Designing a minibinder against an Actinomycetes pyridoxamine 5'-phosphate oxidase N-terminal domain-containing protein

Target sequence: MVDARALLLGEVRAGKALQLATLGPDGAPVVCNLWFASSFEPDRLFFISRPSRAHCENLRRDPRVAGAVLAIQLDDPGSTAARGVQFTGNAAELPTTGIDEQIGVYAGRWPATANAIDPGRMERGETHHRVYQIDVTDWVLYDEANFGKDPRQSVPVYGNGAGGPF

Starting binder: SADFTPDELARGYLYAIRAQELYLEGKSADDFAAEFSRDELRLVVRFLRAYGDPDSSFFAENGEDLRKRLERILS

Modelled complex:
């Protein structure tokens, strides 16, 4: 039996950038590309941005977000099977203190960002970047190779709680 | 803009994404030289000067840092 959560976690861990949809001031969707990191149990996605970016203003007004991590290889002749991950969640800017674990997840994935999100530098105003956390609310795996007849698989989310999918 | 052929724009964009990945991973100058010729790095620098700091790109947060790093490698 193919384990859809295991496949999804593999795709998210291998993923480098995601597309994030946020709600603009009139409710219109806005999309951007973000380099991301992930942690699981609970299931979270992280990015860094300057708070003045449009997507940061949008999620501050309405934290509901959606997005995708795609694994389609455009330059891979012979591969036509679509594969990717879609998610929904709630996004928030993290405070500048008390977030060493979250900083470690992001800067561990992307070491060159360590100075941009250093806690002391953020607190002293020496960097304009902040860390953003997405608490995942829904996962969908799209995987034609493993699930041909039913390629869209709903995958359990492990929420902000001790060791369980909610 | 008018300064790129379509091929240069497509290659510049794809190379810049890969170069940004290497930069964010903390890779060395030797790692860049292993993946890119000097001409390819020059194309990435041209691309980043034209497009590397817009709000809506992969490069908005760190593209200037990447460009400066590549300029030092090429100097």
């Amino acid at each position: 039996m193919v384990d859809a959560r295991a496949l999804l976690l593999g795709e998210v861990r291998a993923g480098k950038a995601l597309q994030l949809a946020t709600l603009g001031p009139d409710g219109a969707p806005v999309v951007c590309n973000l380099w991301f990191a992930s942690s699981f149990e609970p299931d979270r996605l992280f990015f860094i941005s300057r708070p003045s970016r449009a997507h940061c203003e949008n999620l501050r007004r309405d934290p509901r977000v959606a997005g995708a991590v795609l694994a389609i290889q455009l330059d891979d002749p012979g591969s036509t099977a679509a594969r990717g991950v879609q998610f929904t969640g709630n996004a928030a800017e993290l405070p500048t203190t008390g977030i060493d674990e979250q900083i470690g997840v992001y800067a561990g994935r992307w070491p060159a960002t360590a100075n941009a999100i250093d806690p002391g530098r953020m607190e002293r105003g020496e960097t304009h970047h902040r860390v953003y956390q997405i608490d995942v609310t829904d996962w969908v795996l799209y995987d034609e190779a493993n699930f041909g007849k039913d390629p869209r698989q709903s995958v359990p989310v492990y929420g902000n709680g001790a060791g369980g999918p909610f | 803009s008018a300064d790129f052929t379509p091929d240069e724009l497509a290659r510049g964009y794809l190379y810049a994404i890969r170069a940004q990945e290497l930069y964010l991973e903390g890779k060395s100058a030797d790692d860049f030289a292993a993946e890119f010729s000097r001409d390819e790095l020059r194309l990435v620098v041209r691309f980043l000067r034209a497009y590397g700091d817009p709000d809506s790109s992969f490069f908005a947060e760190n593209g200037e840092d990447l460009r400066k790093r590549l300029e030092r490698i090429l100097s």

All structures and effects described here come from computation, not experimental measurement.

1. Gln20→Arg and Glu25→Lys change the binder's first helix, where Gln20 rests on target Trp35 and Glu25 contacts target Trp110 and forms a salt bridge with Arg109. Predicted binding is reduced. Both tryptophan contacts survive, but the bridge is lost, as is a hydrogen bond from binder Glu61 to target Arg50. Added positive charge may suit this basic surface poorly.

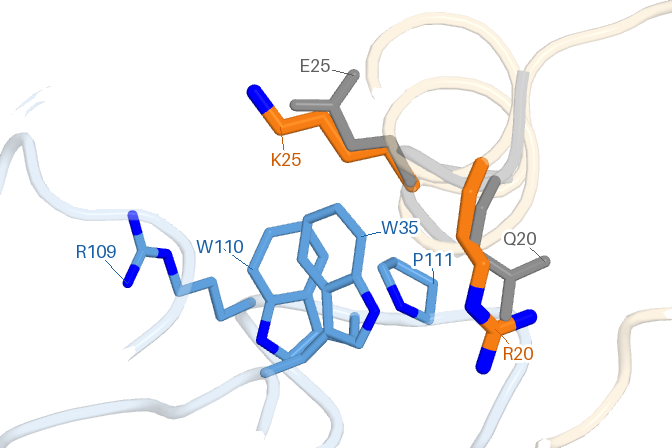
Gln20→Arg and Glu25→Lys near target Trp35, Arg109 and Trp110, with old side chains gray, new ones orange and target residues blue. Dashes in these pictures mark polar contacts in a single prediction; the text goes by what most predictions agree on, which may be fewer bonds.

2. Leu24→Phe is paired with Glu61→Ser. Helical Leu24 sits against target Trp35 and Trp110 and shares a backbone hydrogen bond with Ala112, while loop residue Glu61 bridges to target Arg50 and Arg53. The variant is predicted to bind far worse, with no reliable placement on the target. Either crowding at the tryptophans or loss of the acidic group could be responsible.

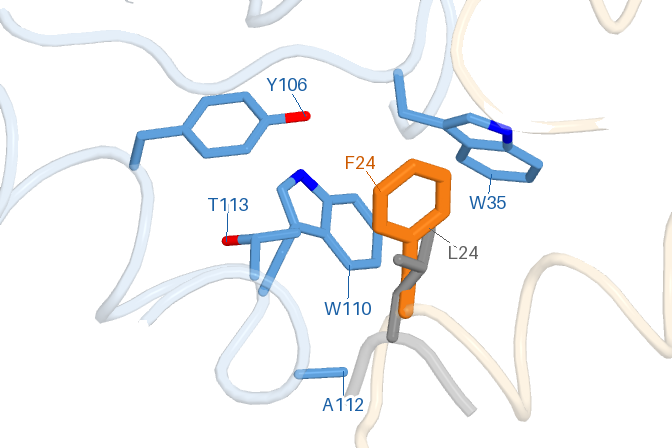
Leu24→Phe with target Trp35, Trp110 and Ala112.

3. Glu21→Pro and Glu25→Asp replace the helix residues that form salt bridges with target Lys16 and Arg109, respectively. This is computed to be unfavorable. Tryptophan contacts persist, but both bridges disappear. Proline may also strain the helix, since it lacks a backbone NH.

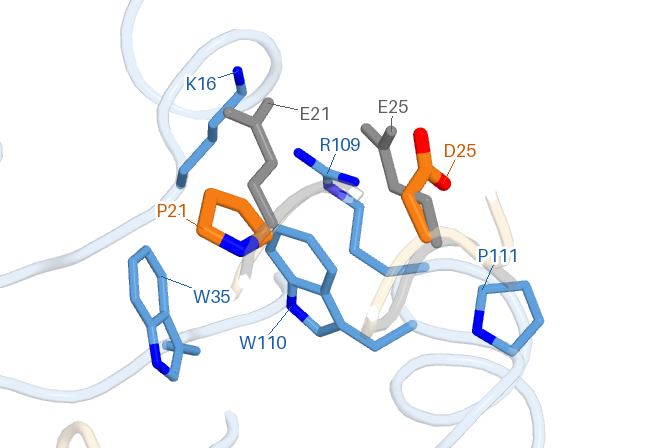
Glu21→Pro and Glu25→Asp with target Lys16, Trp35, Arg109 and Trp110.

4. Ile17→Tyr and Leu24→Phe enlarge two helix residues that lie against target Trp35. Predicted binding is much weaker, and the binder's position becomes uncertain. The space around this tryptophan may not accommodate the extra rings.

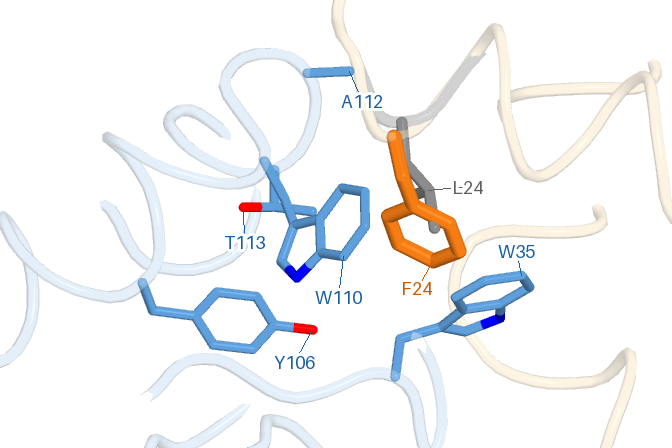
Leu24→Phe beside target Trp35, Tyr106 and Trp110.

5. Glu25→Arg reverses the charge facing target Arg109, and Asp55→Gln changes a loop residue with no consistent target contact. Predicted binding is essentially unchanged. Arg25 keeps the contact with target Trp110 without the salt bridge. That bridge therefore looks dispensable, and positive charge at 25 is unlikely to explain variant 1 by itself.

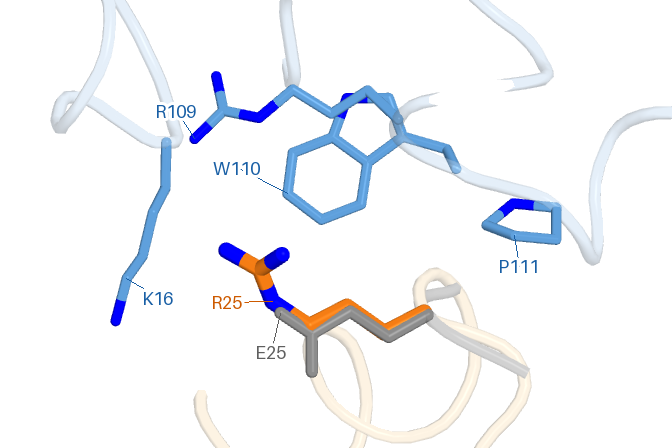
Glu25→Arg with target Lys16, Arg109 and Trp110.

6. Glu21→Arg replaces the partner of target Lys16, and Tyr23→Gln removes a ring resting on target Ala112. The result is weaker predicted binding. Arg21 still touches Lys16 and both tryptophans but cannot form the salt bridge, while Gln23 only grazes Ala112. Charge repulsion and reduced packing are both plausible causes.

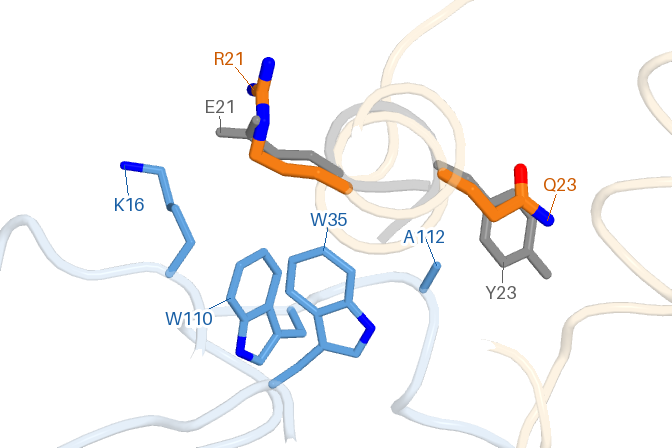
Glu21→Arg and Tyr23→Gln with target Lys16, Trp35, Trp110 and Ala112.

7. Pro54→Glu and Ser56→Asp alter two loop residues, neither in steady contact with the target. Predicted binding is improved, and this variant becomes the parent sequence. Glu54 remains clear of the target, Asp56 just brushes target Ala54, and binder Gln20 gains a hydrogen bond to target Trp35. These contacts explain little, though a more acidic loop may complement target Arg50 and Arg53.

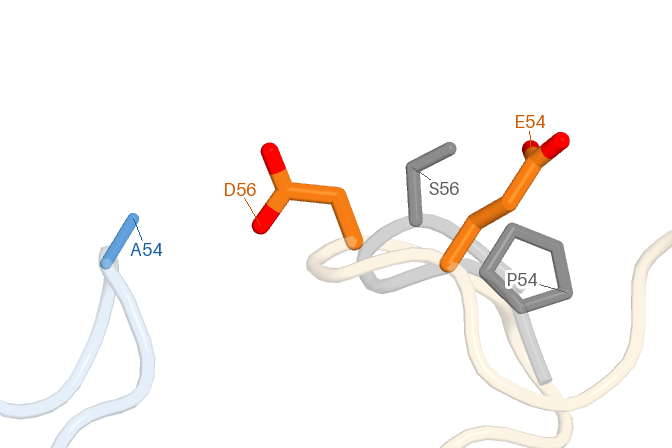
Pro54→Glu and Ser56→Asp with target Ala54.

8. Glu25→Tyr is combined with Asp55→Ala. In the new parent sequence, Glu25 touches only target Trp110, and Asp55 forms a salt bridge with target Arg53. The pair is computed to be unfavorable. Tyr25 adds no contacts and Ala55 loses the bridge. That loss may matter here, whereas Asp55 had no bridge to lose in variant 5.

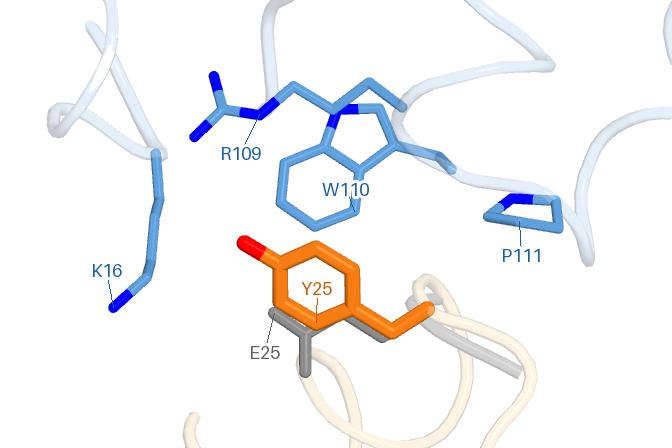
Glu25→Tyr near target Arg109, Trp110 and Pro111.

9. Ile17→Val shortens one side chain on target Trp35, while Leu24→Phe enlarges another. The variant is predicted to bind far worse and has no dependable bound arrangement. Phe24 has now given this result with three different partners, making it the likely cause, although it is never tested alone.

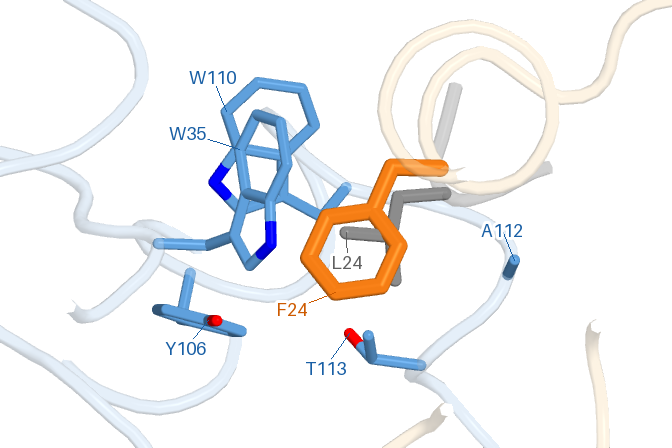
Leu24→Phe among target Trp35, Trp110 and Thr113.

10. Glu21→Val removes the acid paired with target Lys16, and Asn62→Tyr replaces a loop residue that only skims target Trp35 and Thr113. Predicted binding stays about level, so the parent sequence is kept. Val21 touches Lys16 and Trp35 without a salt bridge, while Tyr62 settles against target Ile48 and Thr113. A loss and a gain may be cancelling.

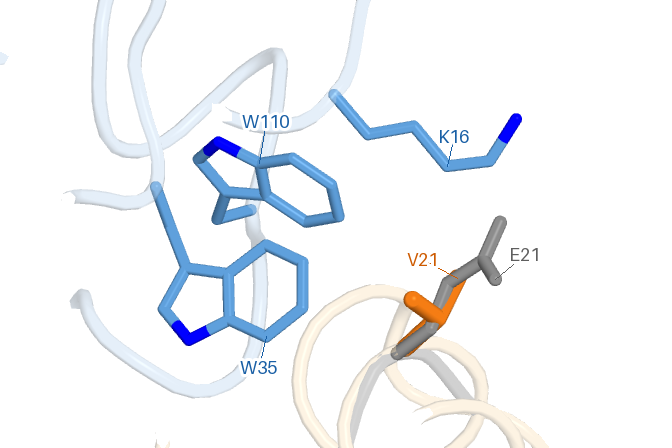
Glu21→Val with target Lys16, Trp35 and Trp110.

11. Leu24→Met changes the residue against both target tryptophans, and Ala60→Glu changes a loop residue whose backbone hydrogen-bonds to target Arg53. Predicted binding is sharply reduced. Met24 keeps the tryptophan contacts and reaches target Thr113, but the backbone bond to Ala112 is gone. Glu60 gains a salt bridge with Arg53. Extra contacts apparently cannot make up for disturbing position 24, though Glu60 could also contribute.

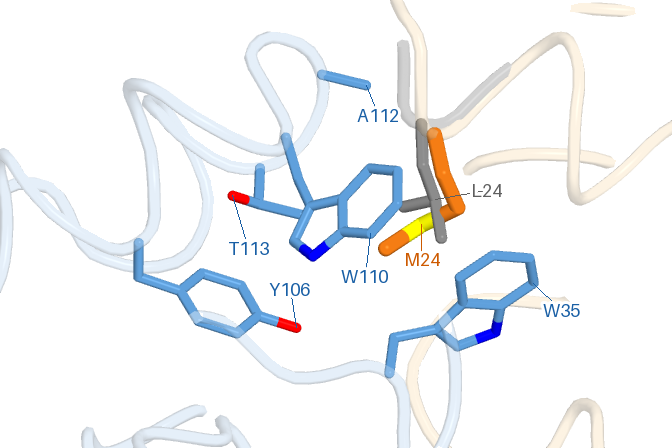
Leu24→Met with target Trp35, Trp110, Ala112 and Thr113.

12. Gln20→Phe and Glu25→Ile put hydrophobic residues where Gln20 hydrogen-bonds to target Trp35 and Glu25 lies on target Trp110. This is computed to be strongly unfavorable. Both new side chains still touch their tryptophans, but Phe20 cannot make the hydrogen bond. The contacts do not account for so large a drop.

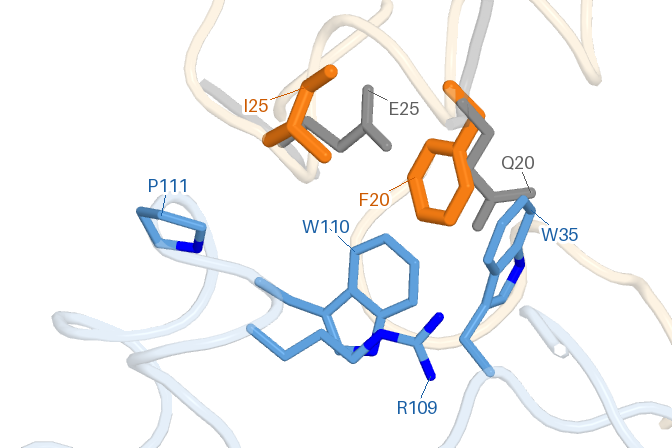
Gln20→Phe and Glu25→Ile with target Trp35, Arg109 and Trp110.

13. Leu24→Thr and Phe58→Ala shrink two residues touching target Trp35. Phe58, in the loop, also covers target Ala17 and Asn33. Predicted binding is far weaker, with no trustworthy model of the complex. Too much nonpolar surface has probably been removed from around Trp35.

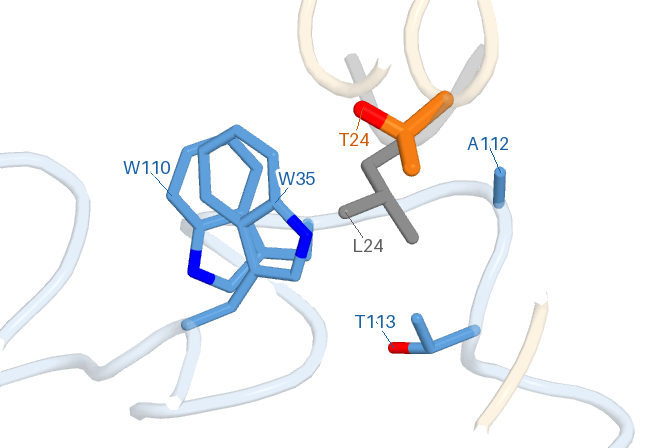
Leu24→Thr with target Trp35, Trp110 and Ala112.

14. Leu24→Glu and Glu25→Asn change neighbors that both contact target Trp110. The variant is predicted to bind much worse, and its placement is unresolved. Burying a carboxylate against the two tryptophans would be costly, which points to Glu24.

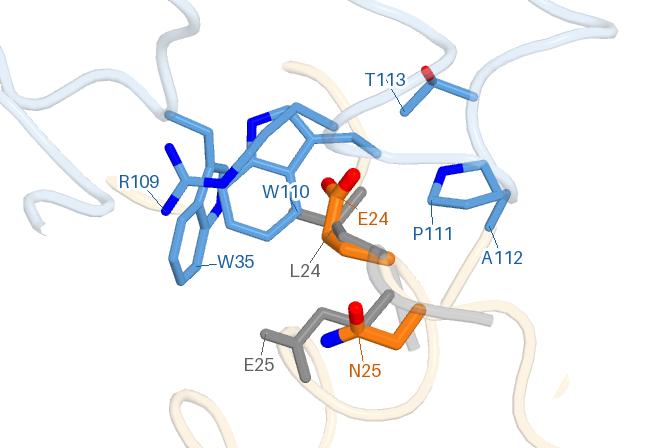
Leu24→Glu and Glu25→Asn with target Trp35, Arg109, Trp110 and Ala112.

15. Leu24→Glu is paired with Phe58→Ile, changing both a helix contact and a loop contact with target Trp35. Predicted binding is greatly reduced, again without a convincing bound structure. Glu24 could explain this alone, so little can be concluded about isoleucine at 58.

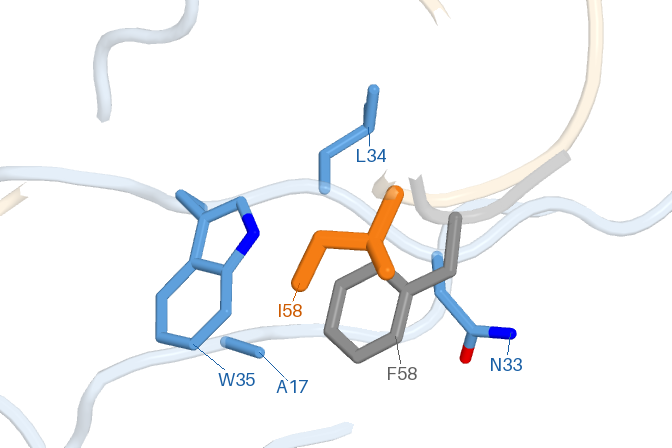
Phe58→Ile laid onto the parent sequence's pose, with target Ala17, Asn33 and Trp35.

16. Arg18→Asp removes a positive charge close to target Lys16, and Glu25→Gly removes a side chain resting on target Trp110. Predicted binding is weaker. Asp18 finds no lasting partner, and Gly25 only grazes target Trp110 and Pro111. Lost packing and glycine's low helix propensity may outweigh any relief from repulsion.

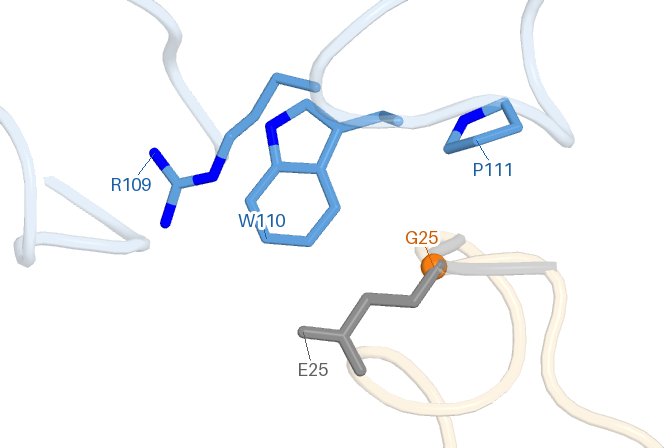
Glu25→Gly with target Arg109, Trp110 and Pro111.

17. Asp56→Ser restores the original loop residue where aspartate brushes target Ala54, and Arg69→Tyr changes a fourth-helix position with no regular target contact. Predicted binding hardly moves, and the parent sequence stays. Ser56 touches target Cys32 and hydrogen-bonds to Asn33, Tyr69 makes no steady contact, and binder Gln20 loses its hydrogen bond. Neither that bond nor the charge at 56 appears essential.

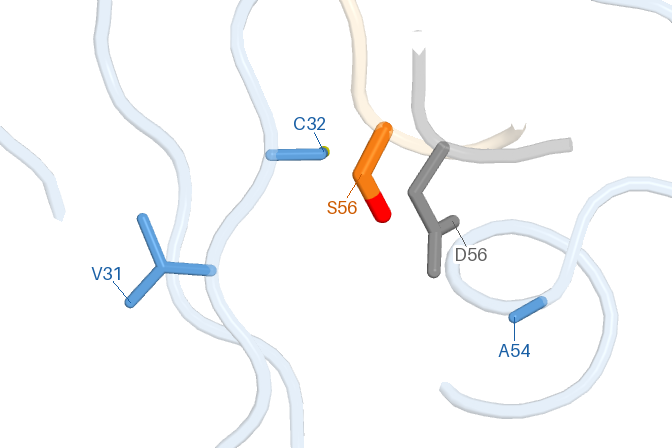
Asp56→Ser with target Val31, Cys32 and Ala54.

18. Asn62→Phe replaces the loop residue skimming target Trp35 and Thr113, while Arg69→His changes the noncontacting helix position. Predicted binding is greatly improved, and both replacements are kept. Phe62 nestles against target Ile48, Thr113, Ala116 and His129, and binder Asp56 gains a backbone hydrogen bond with target Asn33. His69 stays off the interface, so the likely source is the ring filling a partly hydrophobic pocket, though the two replacements are not separated.

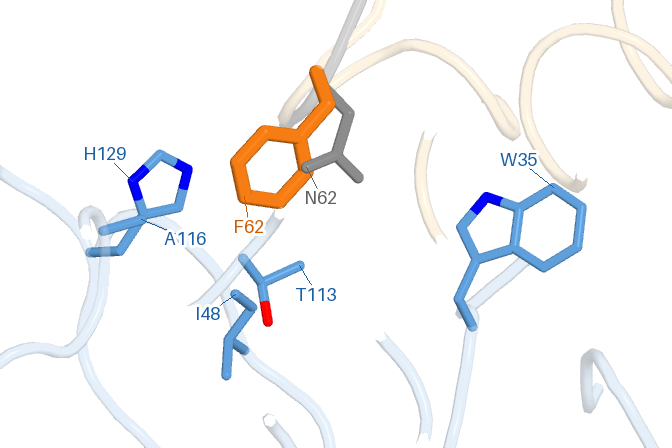
Asn62→Phe with target Ile48, Thr113, Ala116 and His129.

Variant 18 is the best design overall, carrying Pro54→Glu, Ser56→Asp, Asn62→Phe and Arg69→His. Its interface is modelled with confidence, and it is predicted to bind far better than the starting binder.

Final binder: SADFTPDELARGYLYAIRAQELYLEGKSADDFAAEFSRDELRLVVRFLRAYGDEDDSFFAEFGEDLRKHLERILS

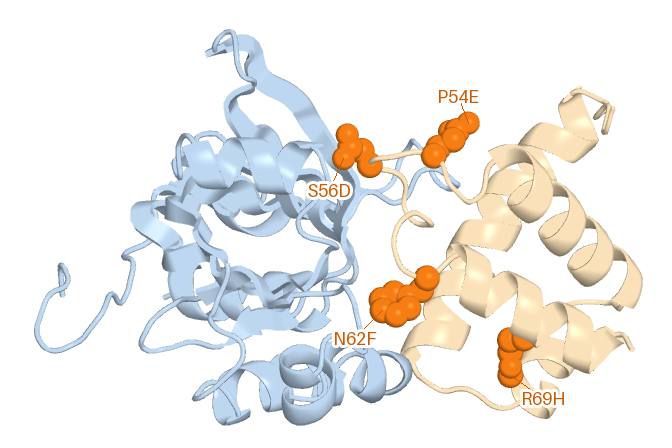
The final complex, with the target pale blue, the binder pale orange and side chains that differ from the start as orange spheres.

For this target, the predictions favor close nonpolar packing around its Trp35 and Trp110. Keep binder Leu24, since every variant replacing it has much weaker predicted binding, along with the surrounding Ile17, Tyr23 and Phe58. Position 62 appears to suit an aromatic ring directed toward target Ile48 and Ala116, with phenylalanine the best supported choice.

Around that core, the predictions favor acidic residues facing the target's basic ones: binder Glu21 at target Lys16, Asp55 at Arg53, and Glu61 at Arg50 and Arg53. Glutamine remains the preferred residue at 20, and position 25 accepts the long polar side chains of glutamate or arginine. Avoid aromatic, small or charged replacements for Leu24, proline or glycine in the contacting helix, and hydrophobic residues at 20 and 25 together. Because every variant changes two residues, these preferences for individual positions remain inferences.